Researcher: How does a helical binder grip a surface that mixes acidic side chains, aromatic rings and a cluster of cysteines? The target is a CPXCG motif-containing cysteine-rich protein from Halomonadaceae, possibly a single domain.

Target: MHEEMLNSLAVHCPYCSTAFDLLVDASQGSHQTWEDCPRCCAPIQVRVEVAADDGESVEVTLGRDDEVV

Starting 77-residue minibinder: SPPSVADIERFIERRSREILRTARSAEEAHAAILALNREVRAMMRAAGLSQAEYRRVKRDNRRHIEVIRARLMPDLN

Co-folded model of the target and the binder:
Amino acid sequence: MHEEMLNSLAVHCPYCSTAFDLLVDASQGSHQTWEDCPRCCAPIQVRVEVAADDGESVEVTLGRDDEVV
Amino acid sequence: SPPSVADIERFIERRSREILRTARSAEEAHAAILALNREVRAMMRAAGLSQAEYRRVKRDNRRHIEVIRARLMPDLN
């Protein structure tokens, strides 16, 4: 629906270590969301941090459903 | 009306049992789990859950997925 550009980041599943590309909507600013691992299907917490200064720097932290991220 | 947390949890349990009963391969189980997760996401979106409710549903979903993986997808255990 939205025409916003998404950032694509290479990450690893915190459960099974598989590498995959994560699509992040930086237009929301810093936020937390959930993704499913494409291999093991487990739910992954995703913390997205967007630098306010340039809006181009996006960092993600991944965690298991029982971790504080 | 929108689904409650209990409605979603019952759906997860019912669908998980169906997967355990009917899937004939690790590949079928994997695809069925991903389909279940898509349906759960749709129900959660419709339900308008609080963050605490969201975490509760996600934890419940993971626990059921772990059982399916242990029985039907041993290479991931």
């Amino acid at each position: 629906m939205h025409e916003e550009m998404l950032n694509s980041l290479a990450v690893h599943c915190p459960y099974c270590s598989t590498a995959f590309d994560l699509l992040v909507d930086a237009s929301q600013g810093s936020h937390q969301t959930w993704e499913d691992c494409p291999r093991c299907c487990a739910p992954i917490q995703v913390r997205v941090e967007v630098a306010a200064d340039d809006g181009e720097s996006v960092e993600v932290t991944l965690g298991r459903d029982d971790e504080v991220v | 009306s929108p689904p409650s947390v209990a409605d979603i949890e019952r759906f997860i349990e019912r669908r998980s049992r169906e997967i355990l009963r009917t899937a004939r391969s690790a590949e079928e189980a994997h695809a069925a789990i991903l389909a279940l997760n898509r349906e759960v996401r749709a129900m959660m979106r419709a339900a308008g859950l609080s963050q605490a409710e969201y975490r509760r549903v996600k934890r419940d979903n993971r626990r059921h997925i772990e059982v399916i993986r242990a029985r039907l997808m041993p290479d991931l255990n």

Modeller: Every structure and binding outcome here is predicted, and none is measured.

Researcher: The binder's Arg59, in helix 3, grazes target Asp65 and Asp66. Would R59Y be preferred over the starting baseline?

Modeller: No, neither is predicted to bind better. The pose shifts and Tyr59 meets target Trp34. New salt bridges elsewhere may offset lost contacts, including a hydrogen bond to target Cys41.

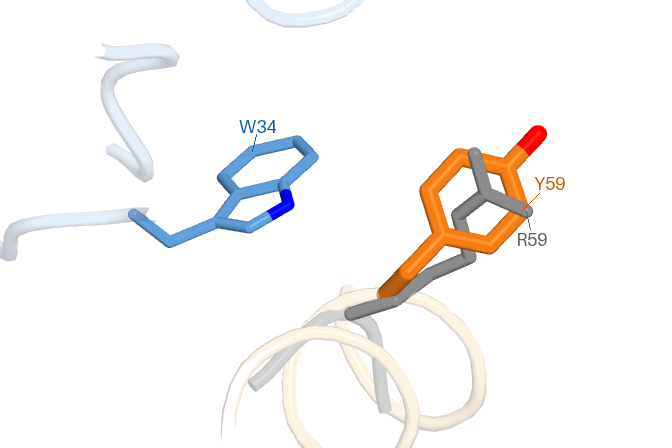
R59Y near target Trp34, with the old binder laid onto the new pose, the old side chain gray, the new orange and target residues blue. Only one of the repeated predictions is pictured each time, with dashes for its possible hydrogen bonds; the discussion ignores those that don't recur across predictions.

Researcher: Binder Arg62, in helix 3, touches target Tyr15 and Pro43 and forms a salt bridge with Asp65. What does R62H do to the complex?

Modeller: It strengthens it in the prediction and becomes the baseline. His62 keeps those partners, now hydrogen-bonding to Asp65, and adds target Ala42. A compact polar ring probably fits this spot better.

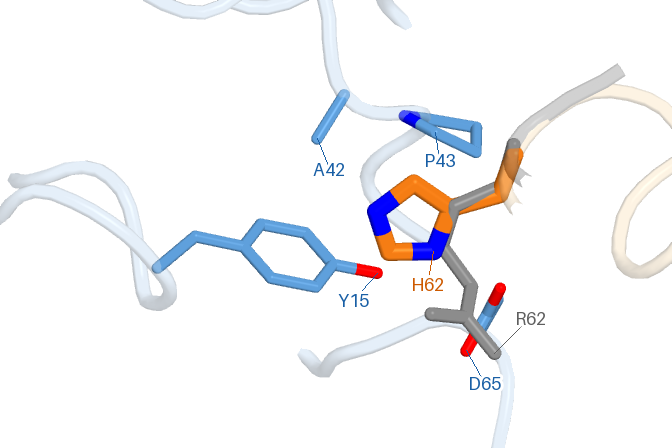
R62H with target Tyr15, Ala42, Pro43 and Asp65.

Researcher: Binder Asn37, in helix 2, rests against target Asp36 and hydrogen-bonds to the Cys41 backbone. Does N37E improve binding?

Modeller: No, predicted binding declines sharply. No reliable pose emerges, so the reason is uncertain, but a longer, negative side chain may be repelled by Asp36.

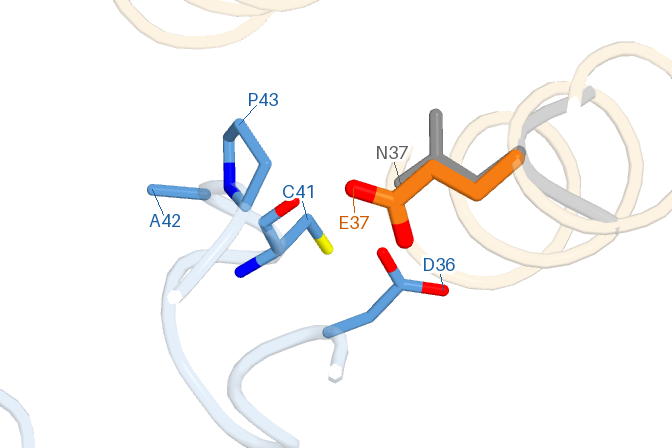
N37E laid onto the baseline pose, with target Asp36, Cys41, Ala42 and Pro43.

Researcher: What affinity change is expected for N37G, which removes that same side chain?

Modeller: None to speak of, so Asn37 stays. Gly37 only brushes target Asp36, and the binder shifts. Its Val40 and Arg41 reach target Trp34, perhaps compensating for lost contacts.

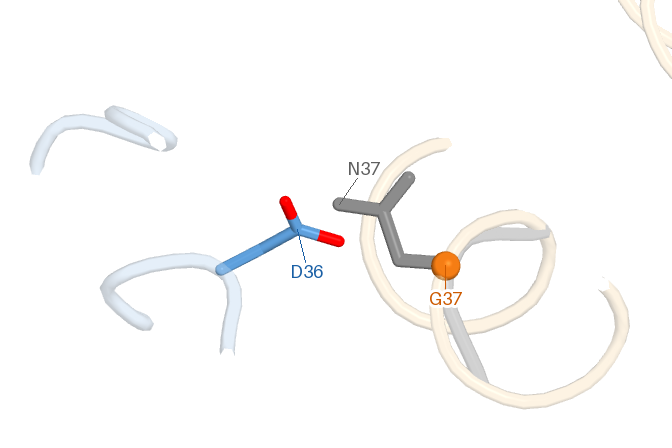
N37G near target Asp36, with the old binder laid onto the new pose.

Researcher: Binder Tyr54, in helix 3, lies against target Trp34. Suppose Y54Q is introduced. What happens?

Modeller: Predicted binding improves greatly, and this mutant becomes the baseline. Gln54 still touches Trp34 and adds a hydrogen bond to it, while binder Arg41 and Arg55 also settle against the ring. The slimmer amide plausibly supplies a polar partner and lets its neighbours close in.

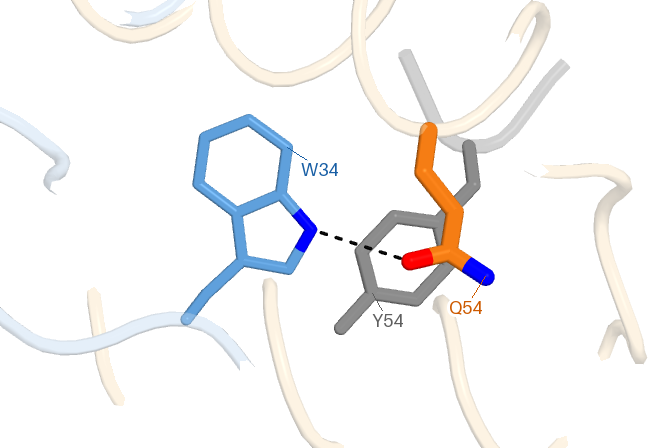
Y54Q with target Trp34.

Researcher: The binder's terminal Asn77 skims target Arg39. Would N77E be preferred over the baseline?

Modeller: No, the prediction favors neither. Glu77 makes no lasting target contact despite the nearby positive charge, possibly because the chain end is mobile.

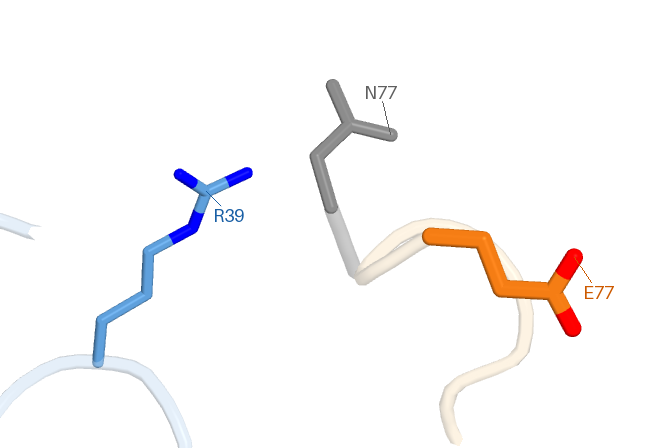
N77E with target Arg39.

Researcher: Binder Arg69, in helix 3, leans on target Cys40. What does R69K do to the strength of the complex?

Modeller: It strengthens the modelled complex and is carried forward. Lys69 keeps the contact and adds a hydrogen bond to the Cys40 backbone. The shorter side chain may place its amine better for that carbonyl.

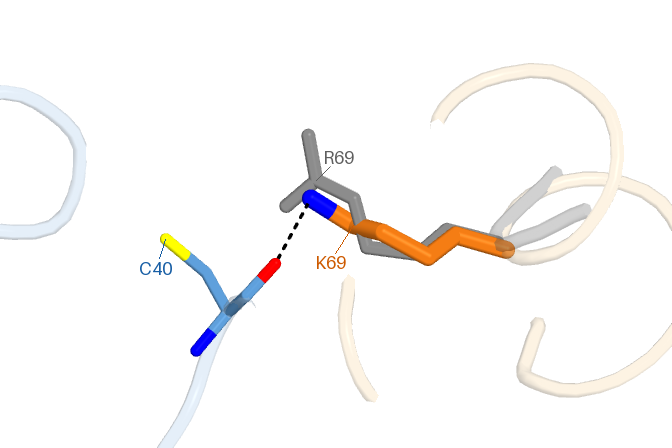
R69K with target Cys40.

Researcher: Binder His62 sits against target Tyr15, Ala42 and Pro43 and hydrogen-bonds to Asp65. Does H62W improve on the baseline?

Modeller: No, computed binding falls steeply. Trp62 touches target Cys41, Ala42 and Pro43 but loses Tyr15 and Asp65. Binder Asn37 and Gln54 lose their hydrogen bonds to target Cys41 and Trp34, suggesting that the bulky ring disturbs the wider interface.

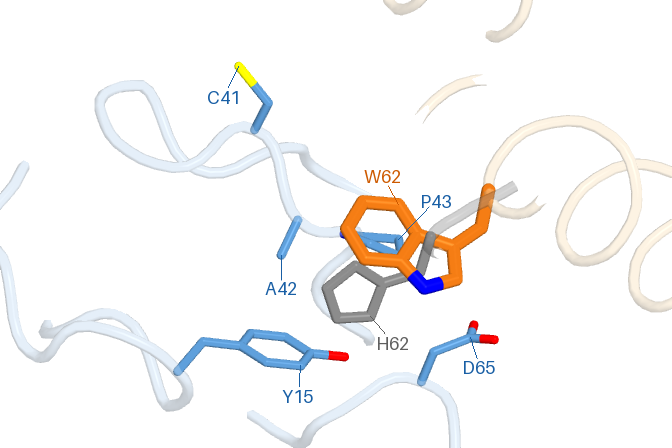
H62W with target Tyr15, Cys41, Ala42, Pro43 and Asp65.

Researcher: Binder Ile65, in helix 3, just reaches target Cys41. What is the expected affinity change for I65V?

Modeller: A decrease. Val65 also grazes Cys41, so the local contacts don't explain it. Losses elsewhere, including binder Gln54's hydrogen bond to target Trp34, may contribute.

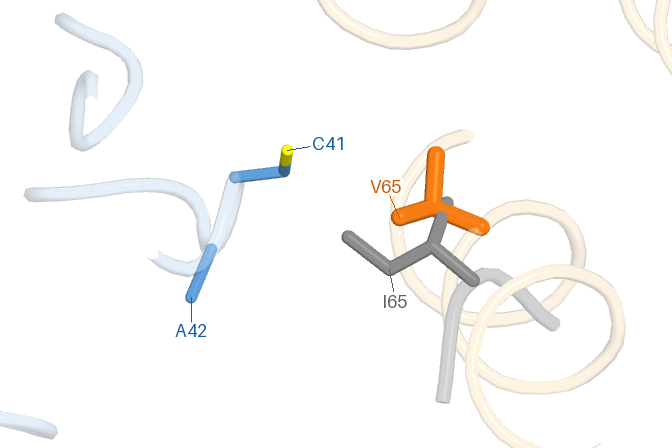
I65V with target Cys41 and Ala42.

Researcher: Binder Arg55, in helix 3, lies along target Trp34 and Gln45. What would happen with R55V?

Modeller: Probably little change in predicted binding. Val55 loses Gln45 but retains Trp34, which may be enough here.

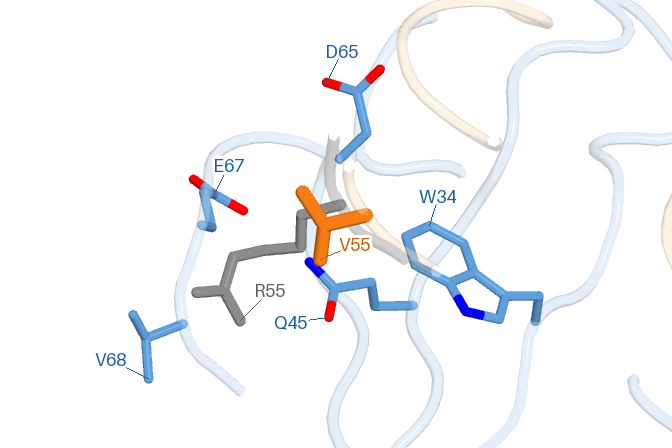
R55V with target Trp34, Gln45, Asp65, Glu67 and Val68.

Researcher: Would R55L, replacing the same arginine, be preferred over the baseline?

Modeller: No, they are predicted to bind about equally, and Arg55 remains. Leu55 touches target Trp34 and Asp65, so the positive charge seems dispensable.

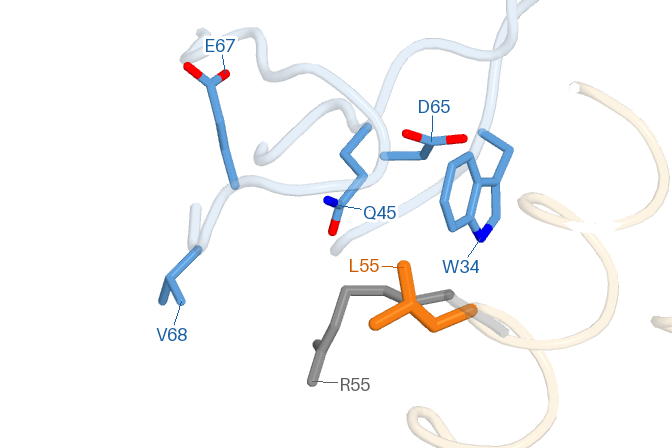
R55L with target Trp34, Gln45, Asp65, Glu67 and Val68.

Researcher: Binder Asn37 now hydrogen-bonds to both target Asp36 and the Cys41 backbone. What does N37H do to the complex?

Modeller: It weakens it severely in the prediction, leaving no dependable pose to inspect. Since glycine is tolerated while glutamate and histidine are not, limited room is a plausible cause.

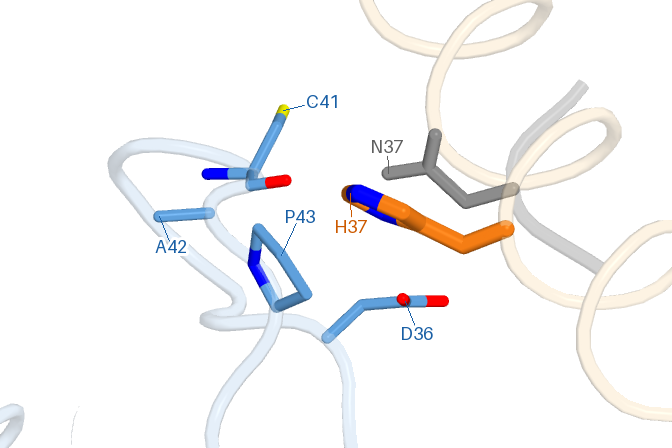
N37H laid onto the baseline pose, with target Asp36, Cys41, Ala42 and Pro43.

Researcher: Binder Lys58, in helix 3, contacts target Trp34 and Pro43. Does K58M improve binding?

Modeller: Yes, predicted binding improves, and the mutation joins the baseline. Met58 touches the same residues. An uncharged, flexible side chain probably suits these largely nonpolar rings better than one whose charged tip needs water.

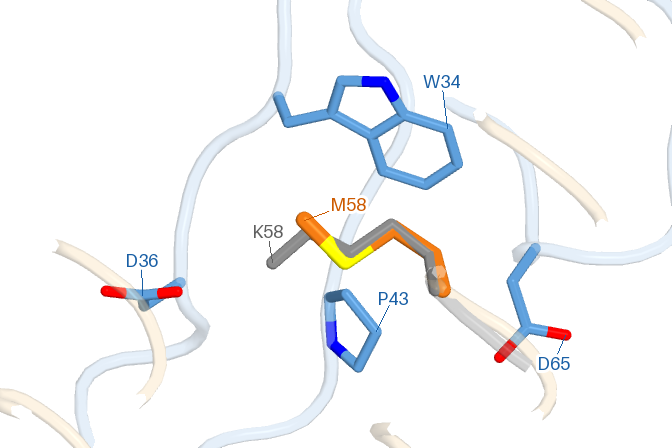
K58M with target Trp34, Asp36, Pro43 and Asp65.

Researcher: Binder Arg59 now rests on target Asp65 and Asp66. What affinity change is expected for R59K?

Modeller: Nothing appreciable. Lys59 preserves the contacts and the charge, which is consistent with a neutral swap.

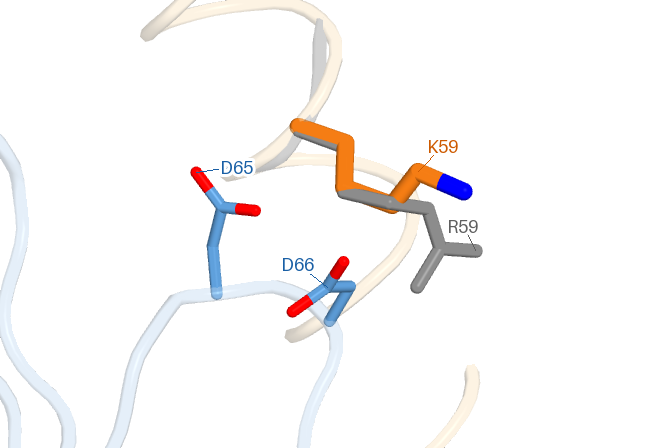
R59K with target Asp65 and Asp66.

Researcher: Suppose R59Y replaces that arginine in the present baseline. What happens?

Modeller: Little change is predicted, so Arg59 stays. Tyr59 lies against the same target aspartates, suggesting that this position does not need a charge.

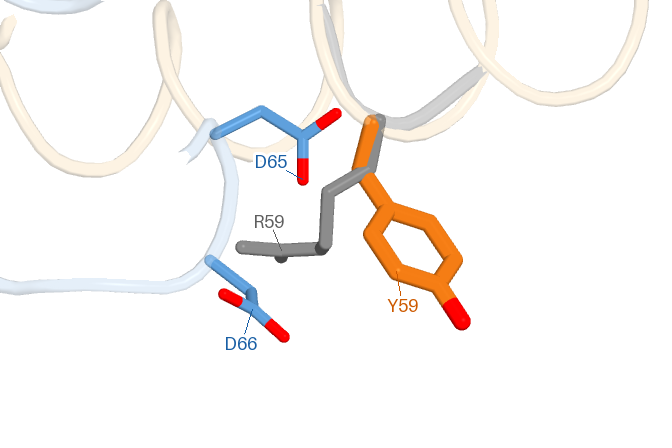
R59Y with target Asp65 and Asp66.

Researcher: Binder Glu39, in helix 2, has no persistent target contact. Would E39R be preferred?

Modeller: No, neither has a predicted advantage. The new arginine also finds no stable partner on the target, which likely explains why reversing the charge matters little.

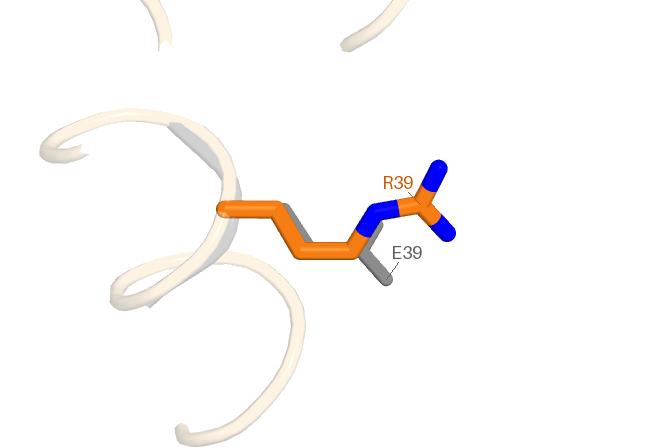
E39R, with no target residue close enough to draw.

Researcher: Binder Ile65 now lightly touches target Cys40, Cys41 and Pro43. What does I65S do to the strength of the complex?

Modeller: Nothing notable in the prediction, and Ile65 stays. Ser65 holds no consistent contact, while binder Met44 and Lys69 lose packing against target Trp34 and Cys40, respectively. The contacts don't explain why serine is tolerated when valine is not.

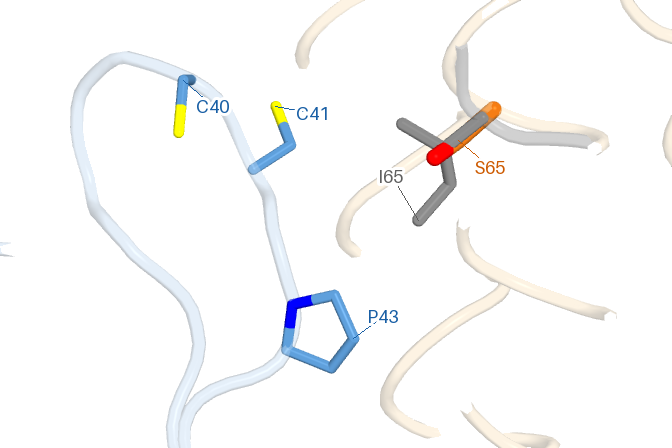
I65S with target Cys40, Cys41 and Pro43.

Researcher: Which design ranks best overall?

Modeller: R62H/Y54Q/R69K/K58M, which is predicted to bind far better than the start and has a confidently modelled interface.

Its sequence: SPPSVADIERFIERRSREILRTARSAEEAHAAILALNREVRAMMRAAGLSQAEQRRVMRDNHRHIEVIKARLMPDLN

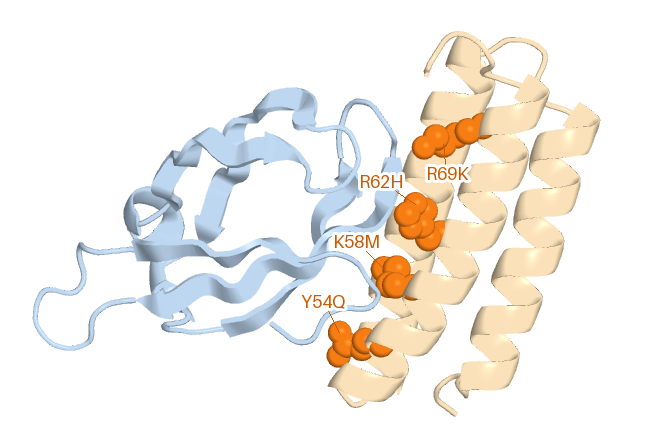
The whole final complex, with the target pale blue, the binder pale orange and the R62H/Y54Q/R69K/K58M side chains as orange spheres.

Researcher: What does this target want from a binder?

Modeller: The predictions favor close packing around target Trp34 and Pro43, with hydrogen bonds to the backbone of Cys40 and Cys41. On the binder's helix 3, that means glutamine at 54 to bond to Trp34, nonpolar methionine at 58, compact histidine at 62 to reach target Asp65, and lysine at 69. On helix 2, small, polar Asn37 bonds to target Asp36 and Cys41. Binder His30, Ile33 and Leu34 also cover Cys41, and binder Arg41 pairs with Asp36, though no mutant tests these positions.

The predictions disfavor larger side chains at binder position 37, tryptophan at 62 and valine at 65. Positions 39, 55, 59 and 77 tolerate the mutations tried without benefiting, so fit and hydrogen-bond placement appear to matter more than simply matching the target's charge.